The target is a DUF951 domain-containing protein from Mollicutes.

Target sequence: MHTELQIGDLVVFKKSHPSGTVKWELIRIGALYKFKSTDKFDLFIELRRSVLDKQIKQIIKKEGE

Starting nanobody, numbered sequentially along the chain: EVQLVESGGGVVQPGGSLRLSCAASGFTISNAVLYWYRQAAGIERELIASITISGDTNYVKSVKGRFTISRDNSENTMYLQMNSLRAEDTGLYYCATLYYDEDEQGMEHHWGQGTLVTVSS

This is the structural model for those sequences.
Amino acid sequence: MHTELQIGDLVVFKKSHPSGTVKWELIRIGALYKFKSTDKFDLFIELRRSVLDKQIKQIIKKEGE
Amino acid sequence: EVQLVESGGGVVQPGGSLRLSCAASGFTISNAVLYWYRQAAGIERELIASITISGDTNYVKSVKGRFTISRDNSENTMYLQMNSLRAEDTGLYYCATLYYDEDEQGMEHHWGQGTLVTVSS
């Protein structure tokens, strides 16, 4: 699986988030990757890349990639 | 063991102020995304404010400009300053965290027990 992430991509994680969020939209790349919940208003998480490499189940590319 | 303990709830009149505290133990709050939720009777818990690891804050529209989330890393404590309180702010207020361990354990989500805020005219 290609793990290159771009802003606007959706990510599904291996473990369920307690909020019930399934899909997370990447909104900022840096030392921390910031994601916004697609299911709950104003719910955000930040993860280090090392956590992403272990926890991503699926990447859904926004523009057909 | 991860633990969150809320305090500072009480009864206030409309227009009043309260400051809630969320004391954390078992983890360092500077490594976690922190949240305030509230629950009114008959309604699911709602997210009202968050502060990220990088320090970004976000608020729902109903509290923006009235509530301020903050943290004190030296006391391992998060706060919610609530001003201009309204009857609709009545509810049970929870702090919560999404803590990440980089080992195989992955993400952990923890809740406090809640502190009651009553805004009564």

Every structure and outcome described here comes from computation, and none has been measured.

What does Asp103→Ser do in the nanobody's CDR3 loop?

Prediction: The calculation is indifferent to it. The mutation removes a negative charge, but neither version settles reliably on the target, so there are no contacts to compare. The starting sequence remains the working design, on which the next step builds.

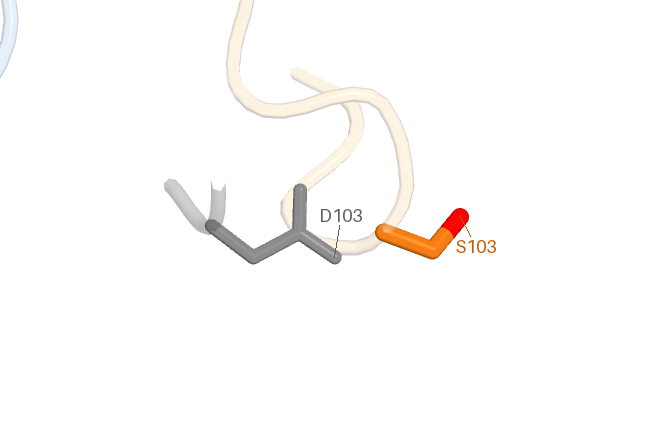
Asp103→Ser, with the old binder overlaid on the new pose, the old side chain gray and the new one orange; target residues, blue in close-ups, are too distant to appear. The close-ups each come from a single predicted structure, whose polar contacts are dashed; the text follows the consensus of the predictions, so the two can differ.

How does Ser54→Tyr + Gln105→Glu fare, changing CDR2 and CDR3 together?

Prediction: The pair is expected to hurt and is dropped. A small side chain becomes a bulky aromatic one, and a neutral amide becomes an acid. Without a dependable structure, the loss cannot be traced to either.

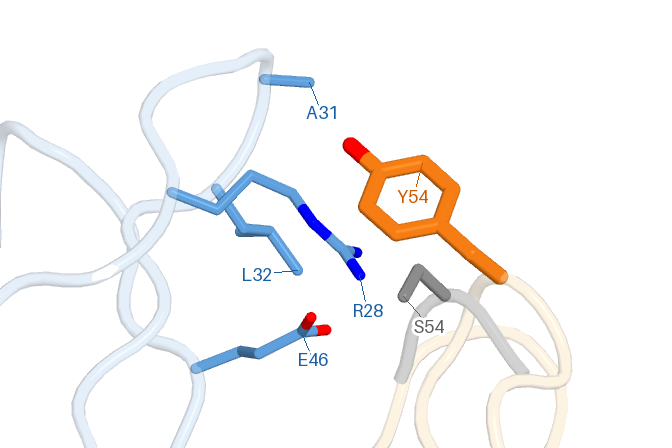
Ser54→Tyr, shown with target Arg28, Ala31, Leu32 and Glu46.

What happens with Gln105→Pro in CDR3?

Prediction: Computed binding is about the same, and Gln105 stays. Proline restricts a loop's backbone, but the nanobody's placement remains uncertain with or without it.

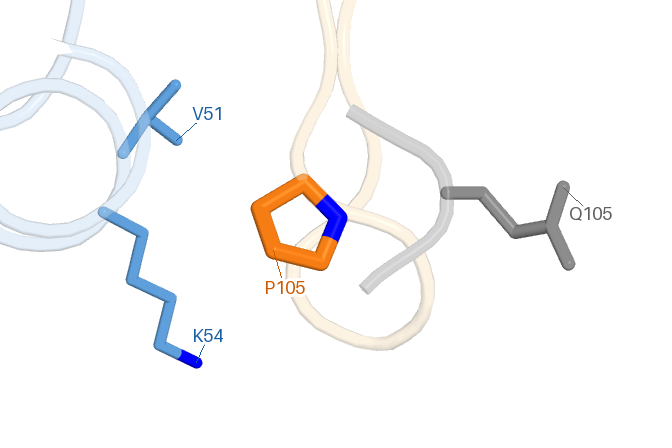
Gln105→Pro near target Val51 and Lys54, with the old binder overlaid on the new pose.

What comes of Ser50→Arg + Tyr100→Asn, in CDR2 and CDR3?

Prediction: The calculation disfavors this step, so neither mutation is kept. One adds a long, positive side chain and the other removes an aromatic ring. The modelled complex is too uncertain to show which matters.

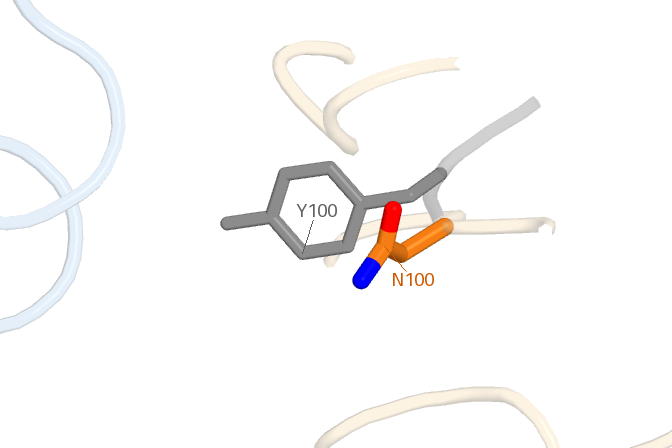
Tyr100→Asn, with the old binder superimposed on the new pose and no target residue near enough to draw.

How does the complex respond to His109→Met in CDR3?

Prediction: Its computed stability is essentially unchanged. The methionine rests against target Pro18, whereas the histidine version has no reliable placement. This nonpolar contact brings no clear overall gain, and the working design retains His109.

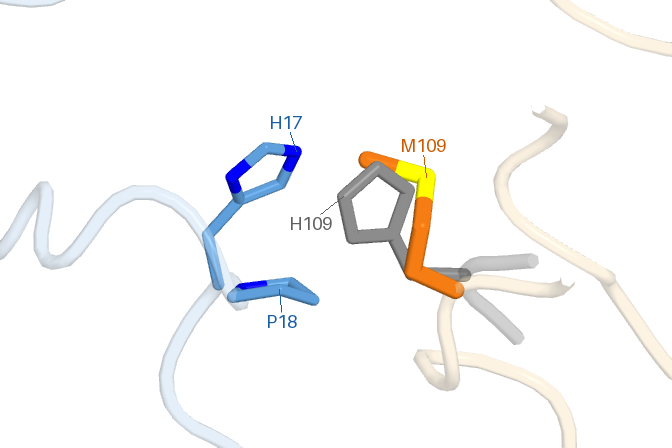
His109→Met beside target His17 and Pro18.

What is the effect of Tyr100→Phe in CDR3?

Prediction: It is expected neither to help nor to hurt, and Tyr100 stays. Phenylalanine keeps the ring and loses only the hydroxyl. That hydroxyl may be dispensable, though the evidence is thin because neither version docks convincingly.

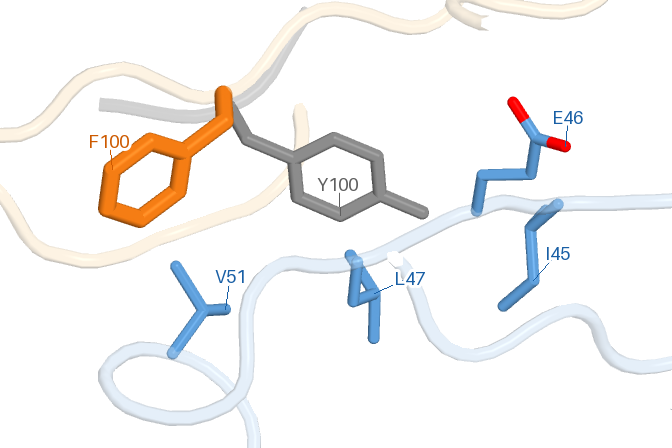
Tyr100→Phe with target Ile45, Glu46, Leu47 and Val51.

What about Glu102→Asp, also in CDR3?

Prediction: Modelled binding stays level, and the mutation is not adopted. The side chain keeps its charge and shortens by one carbon, with no trustworthy contacts to interpret before or after.

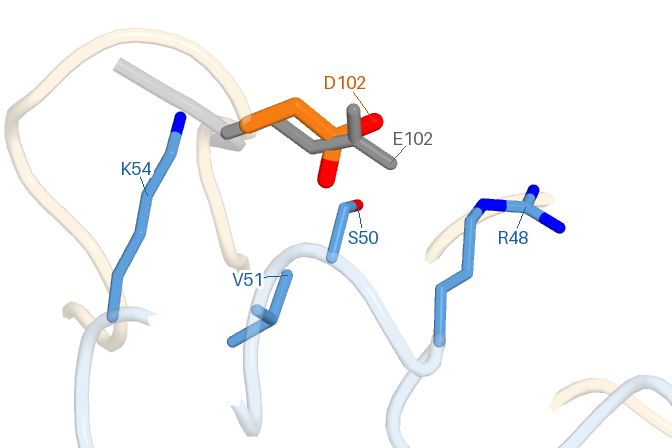
Glu102→Asp with target Arg48, Ser50, Val51 and Lys54.

How does Thr52→Lys + Tyr100→Lys fare, in CDR2 and CDR3?

Prediction: The pair is predicted to destabilize the complex. The added positive charges or the lost ring could be responsible, but no reliable structure distinguishes these possibilities. The working design is still the starting sequence.

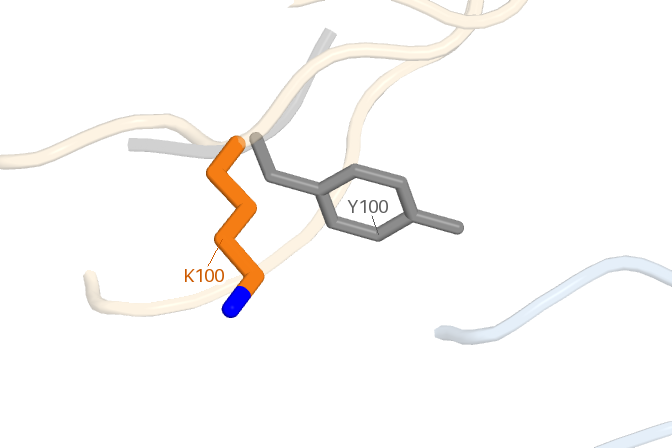
Tyr100→Lys, with the old binder overlaid on the new pose and no target residue within drawing range.

What does Val33→Ile + His109→Phe do, in CDR1 and CDR3?

Prediction: The calculation favors it, and both mutations enter the working design. The previously ill-defined complex now takes a definite shape. Binder Ile33 lies against Ile45 and Glu46 on a target strand, while binder Phe109 meets His17 and Pro18 in a target loop. Extra nonpolar surface at two separate patches may anchor the nanobody, although this step cannot divide the credit between them.

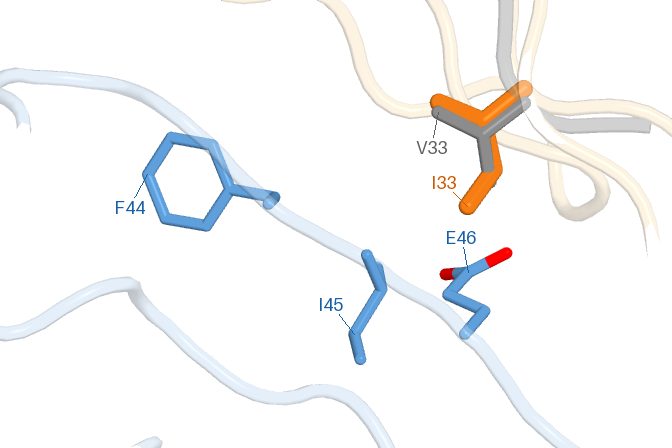
Val33→Ile alongside target Phe44, Ile45 and Glu46.

What follows from Ser54→Asp in CDR2?

Prediction: Modelled binding is weaker, so Ser54 stays. The serine hydrogen-bonds to target Arg28 and Glu46 and also makes a backbone hydrogen bond with Glu46. With aspartate, the nanobody loses its definite placement. An acid might suit the arginine, but repulsion from the glutamate plausibly outweighs that attraction, whereas a neutral hydroxyl can partner both.

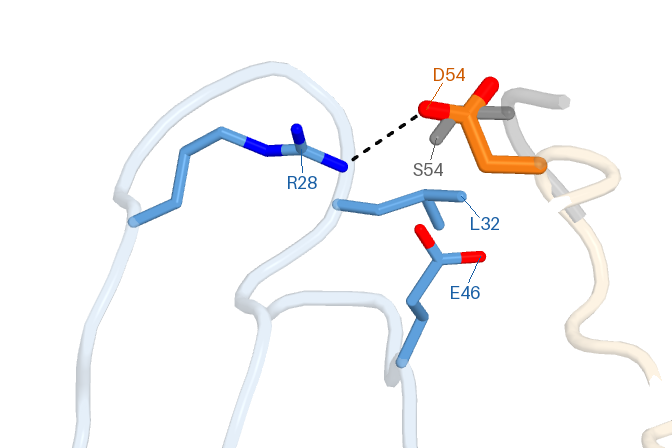
Ser54→Asp with target Arg28, Leu32 and Glu46.

What does Ser50→Arg in CDR2 do on its own?

Prediction: It is strongly disfavored by the calculation and is discarded. Binder Ser50 only grazes target Asp42, and the arginine version has no dependable docking arrangement. A nearby acid evidently does not guarantee a useful salt bridge. Arginine may simply be too large for the space that serine occupies.

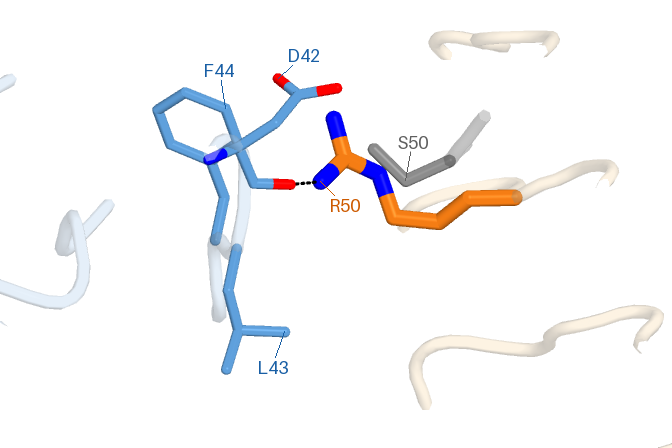
Ser50→Arg next to target Asp42, Leu43 and Phe44.

How does Phe109→Val in CDR3 turn out?

Prediction: It is expected to hurt, and Phe109 is retained. The ring's contacts with target His17 and Pro18 give way to an uncertain complex, even with binder Ile33 still present. Valine is probably too short to cover this loop, consistent with the longer methionine reaching Pro18 in an earlier step.

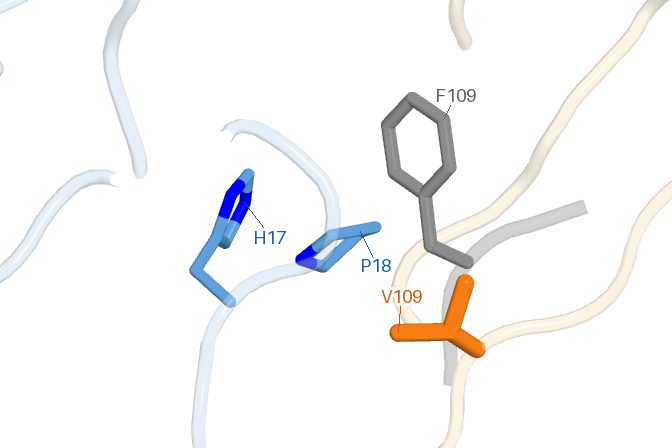
Phe109→Val beside target His17 and Pro18.

What is the result of Asp56→Gln + Leu98→Gln, in CDR2 and CDR3?

Prediction: Computed binding weakens, and neither mutation is carried forward. Binder Asp56 forms salt bridges with target Arg28 and Lys34, despite lying near the negative Glu46, and binder Leu98 touches target His17 and Ile45. With two glutamines, the nanobody cannot be placed reliably. Losing the charge, making a nonpolar contact polar, or both could explain the result.

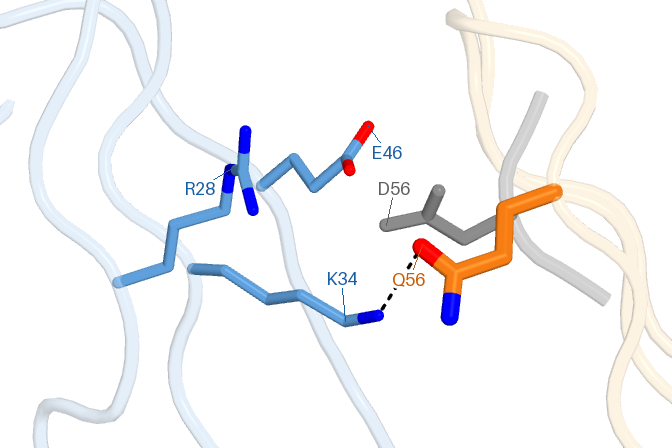
Asp56→Gln with target Arg28, Lys34 and Glu46.

What happens with Thr52→Leu in CDR2?

Prediction: Modelled binding is much stronger, and Leu52 joins the working design. Threonine touches target Glu46 and hydrogen-bonds to it. Leucine gives up that bond but fits against target Lys34 and Phe44 as well as Glu46. The broader packing probably more than repays the loss, since even charged residues have hydrocarbon stems that a nonpolar side chain can cover.

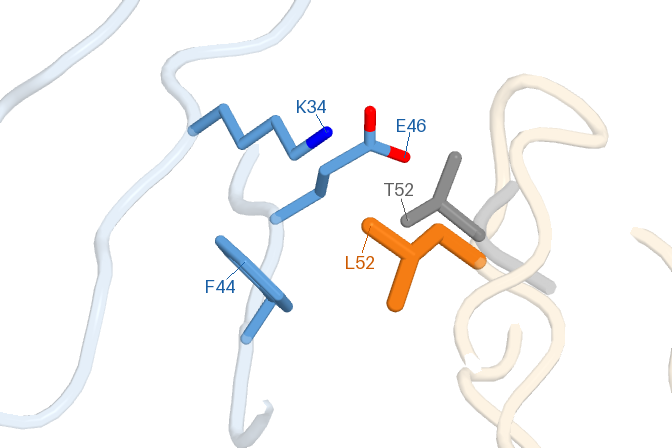
Thr52→Leu among target Lys34, Phe44 and Glu46.

How does the complex respond to Leu98→Tyr in CDR3?

Prediction: The mutation is predicted to stabilize it and is kept. In the working design at this point, Leu98 contacts only target His17, while tyrosine reaches both His17 and Ile45. The larger ring seems better able to span the gap between the target's loop and strand.

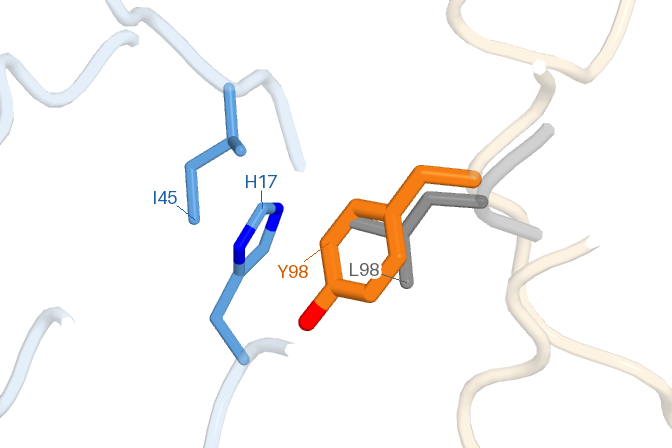
Leu98→Tyr with target His17 and Ile45.

What comes of Gln105→Asp in CDR3?

Prediction: The calculation shows no real preference, so Gln105 remains. Glutamine just brushes target Gln55, and aspartate makes similarly faint contact with Lys54 and Gln55. Elsewhere, binder Tyr100 gains a hydrogen bond to target Lys54, while binder Asn31 loses its bond to target Arg48 and binder Met107 loses contact with target Gln55. These changes may roughly cancel.

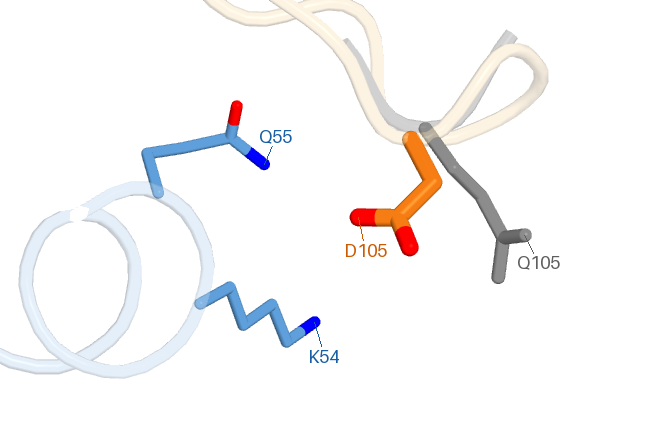
Gln105→Asp near target Lys54 and Gln55.

What is the effect of Tyr100→Leu in CDR3?

Prediction: It is expected to destabilize the complex, and Tyr100 stays. Tyrosine lies against Val51 and Gln55 on a target helix, whereas leucine reaches only Val51. Binder Met107 gains contact with target Phe13 but loses its backbone hydrogen bond with target Lys15, and the bond from binder Asn31 to target Arg48 also disappears. Together with the earlier tolerance of phenylalanine, this suggests that the position suits an aromatic ring.

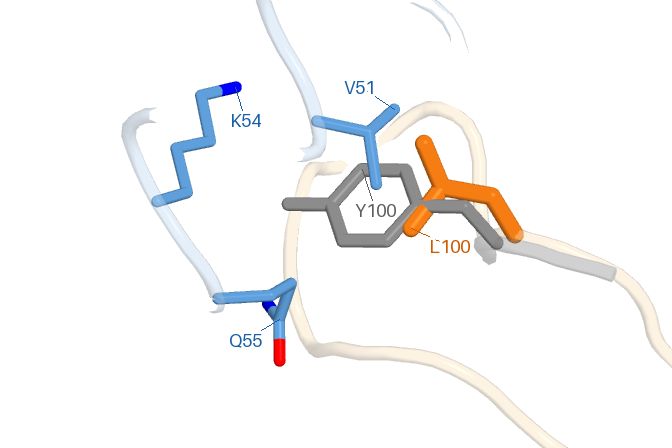
Tyr100→Leu with target Val51, Lys54 and Gln55.

The best design overall carries Val33→Ile + Thr52→Leu + Leu98→Tyr + His109→Phe. Its predicted binding is far stronger than that of the starting nanobody, with moderate confidence in the modelled interface.

Final sequence: EVQLVESGGGVVQPGGSLRLSCAASGFTISNAILYWYRQAAGIERELIASILISGDTNYVKSVKGRFTISRDNSENTMYLQMNSLRAEDTGLYYCATYYYDEDEQGMEFHWGQGTLVTVSS

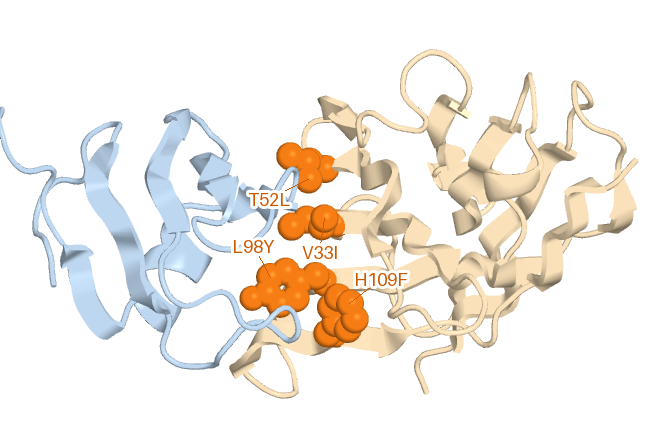
The whole final complex, with the target pale blue, the binder pale orange and the side chains that differ from the start as orange spheres.

Against this target, the predictions favor broad nonpolar coverage of the strand from Leu43 to Leu47. The clearest gain comes from leucine at binder position 52, against target Lys34, Phe44 and Glu46. Binder Ile33 covers the same strand, though its separate contribution is unknown. Binder Tyr35, Leu47 and Asn58 also contact it, but no step tests them.

Around that strand, the predictions favor aromatic rings in CDR3: Tyr98 spanning target His17 and Ile45, Phe109 on target His17 and Pro18, and Tyr100 against the target helix at Val51 and Gln55. Facing the mixed charges of target Arg28, Lys34 and Glu46, they favor a small, neutral hydrogen-bonding residue at binder position 54 and possibly an acid at 56, although that position is changed only as part of a pair.

The calculations argue against a bulky, positive side chain at binder position 50, an acid at 54 beside target Glu46, and smaller aliphatic replacements for the rings at 100 and 109. Single mutations at binder positions 102, 103 and 105 make little difference. The predicted gains come from larger nonpolar or aromatic side chains where the target offers a surface for them to cover.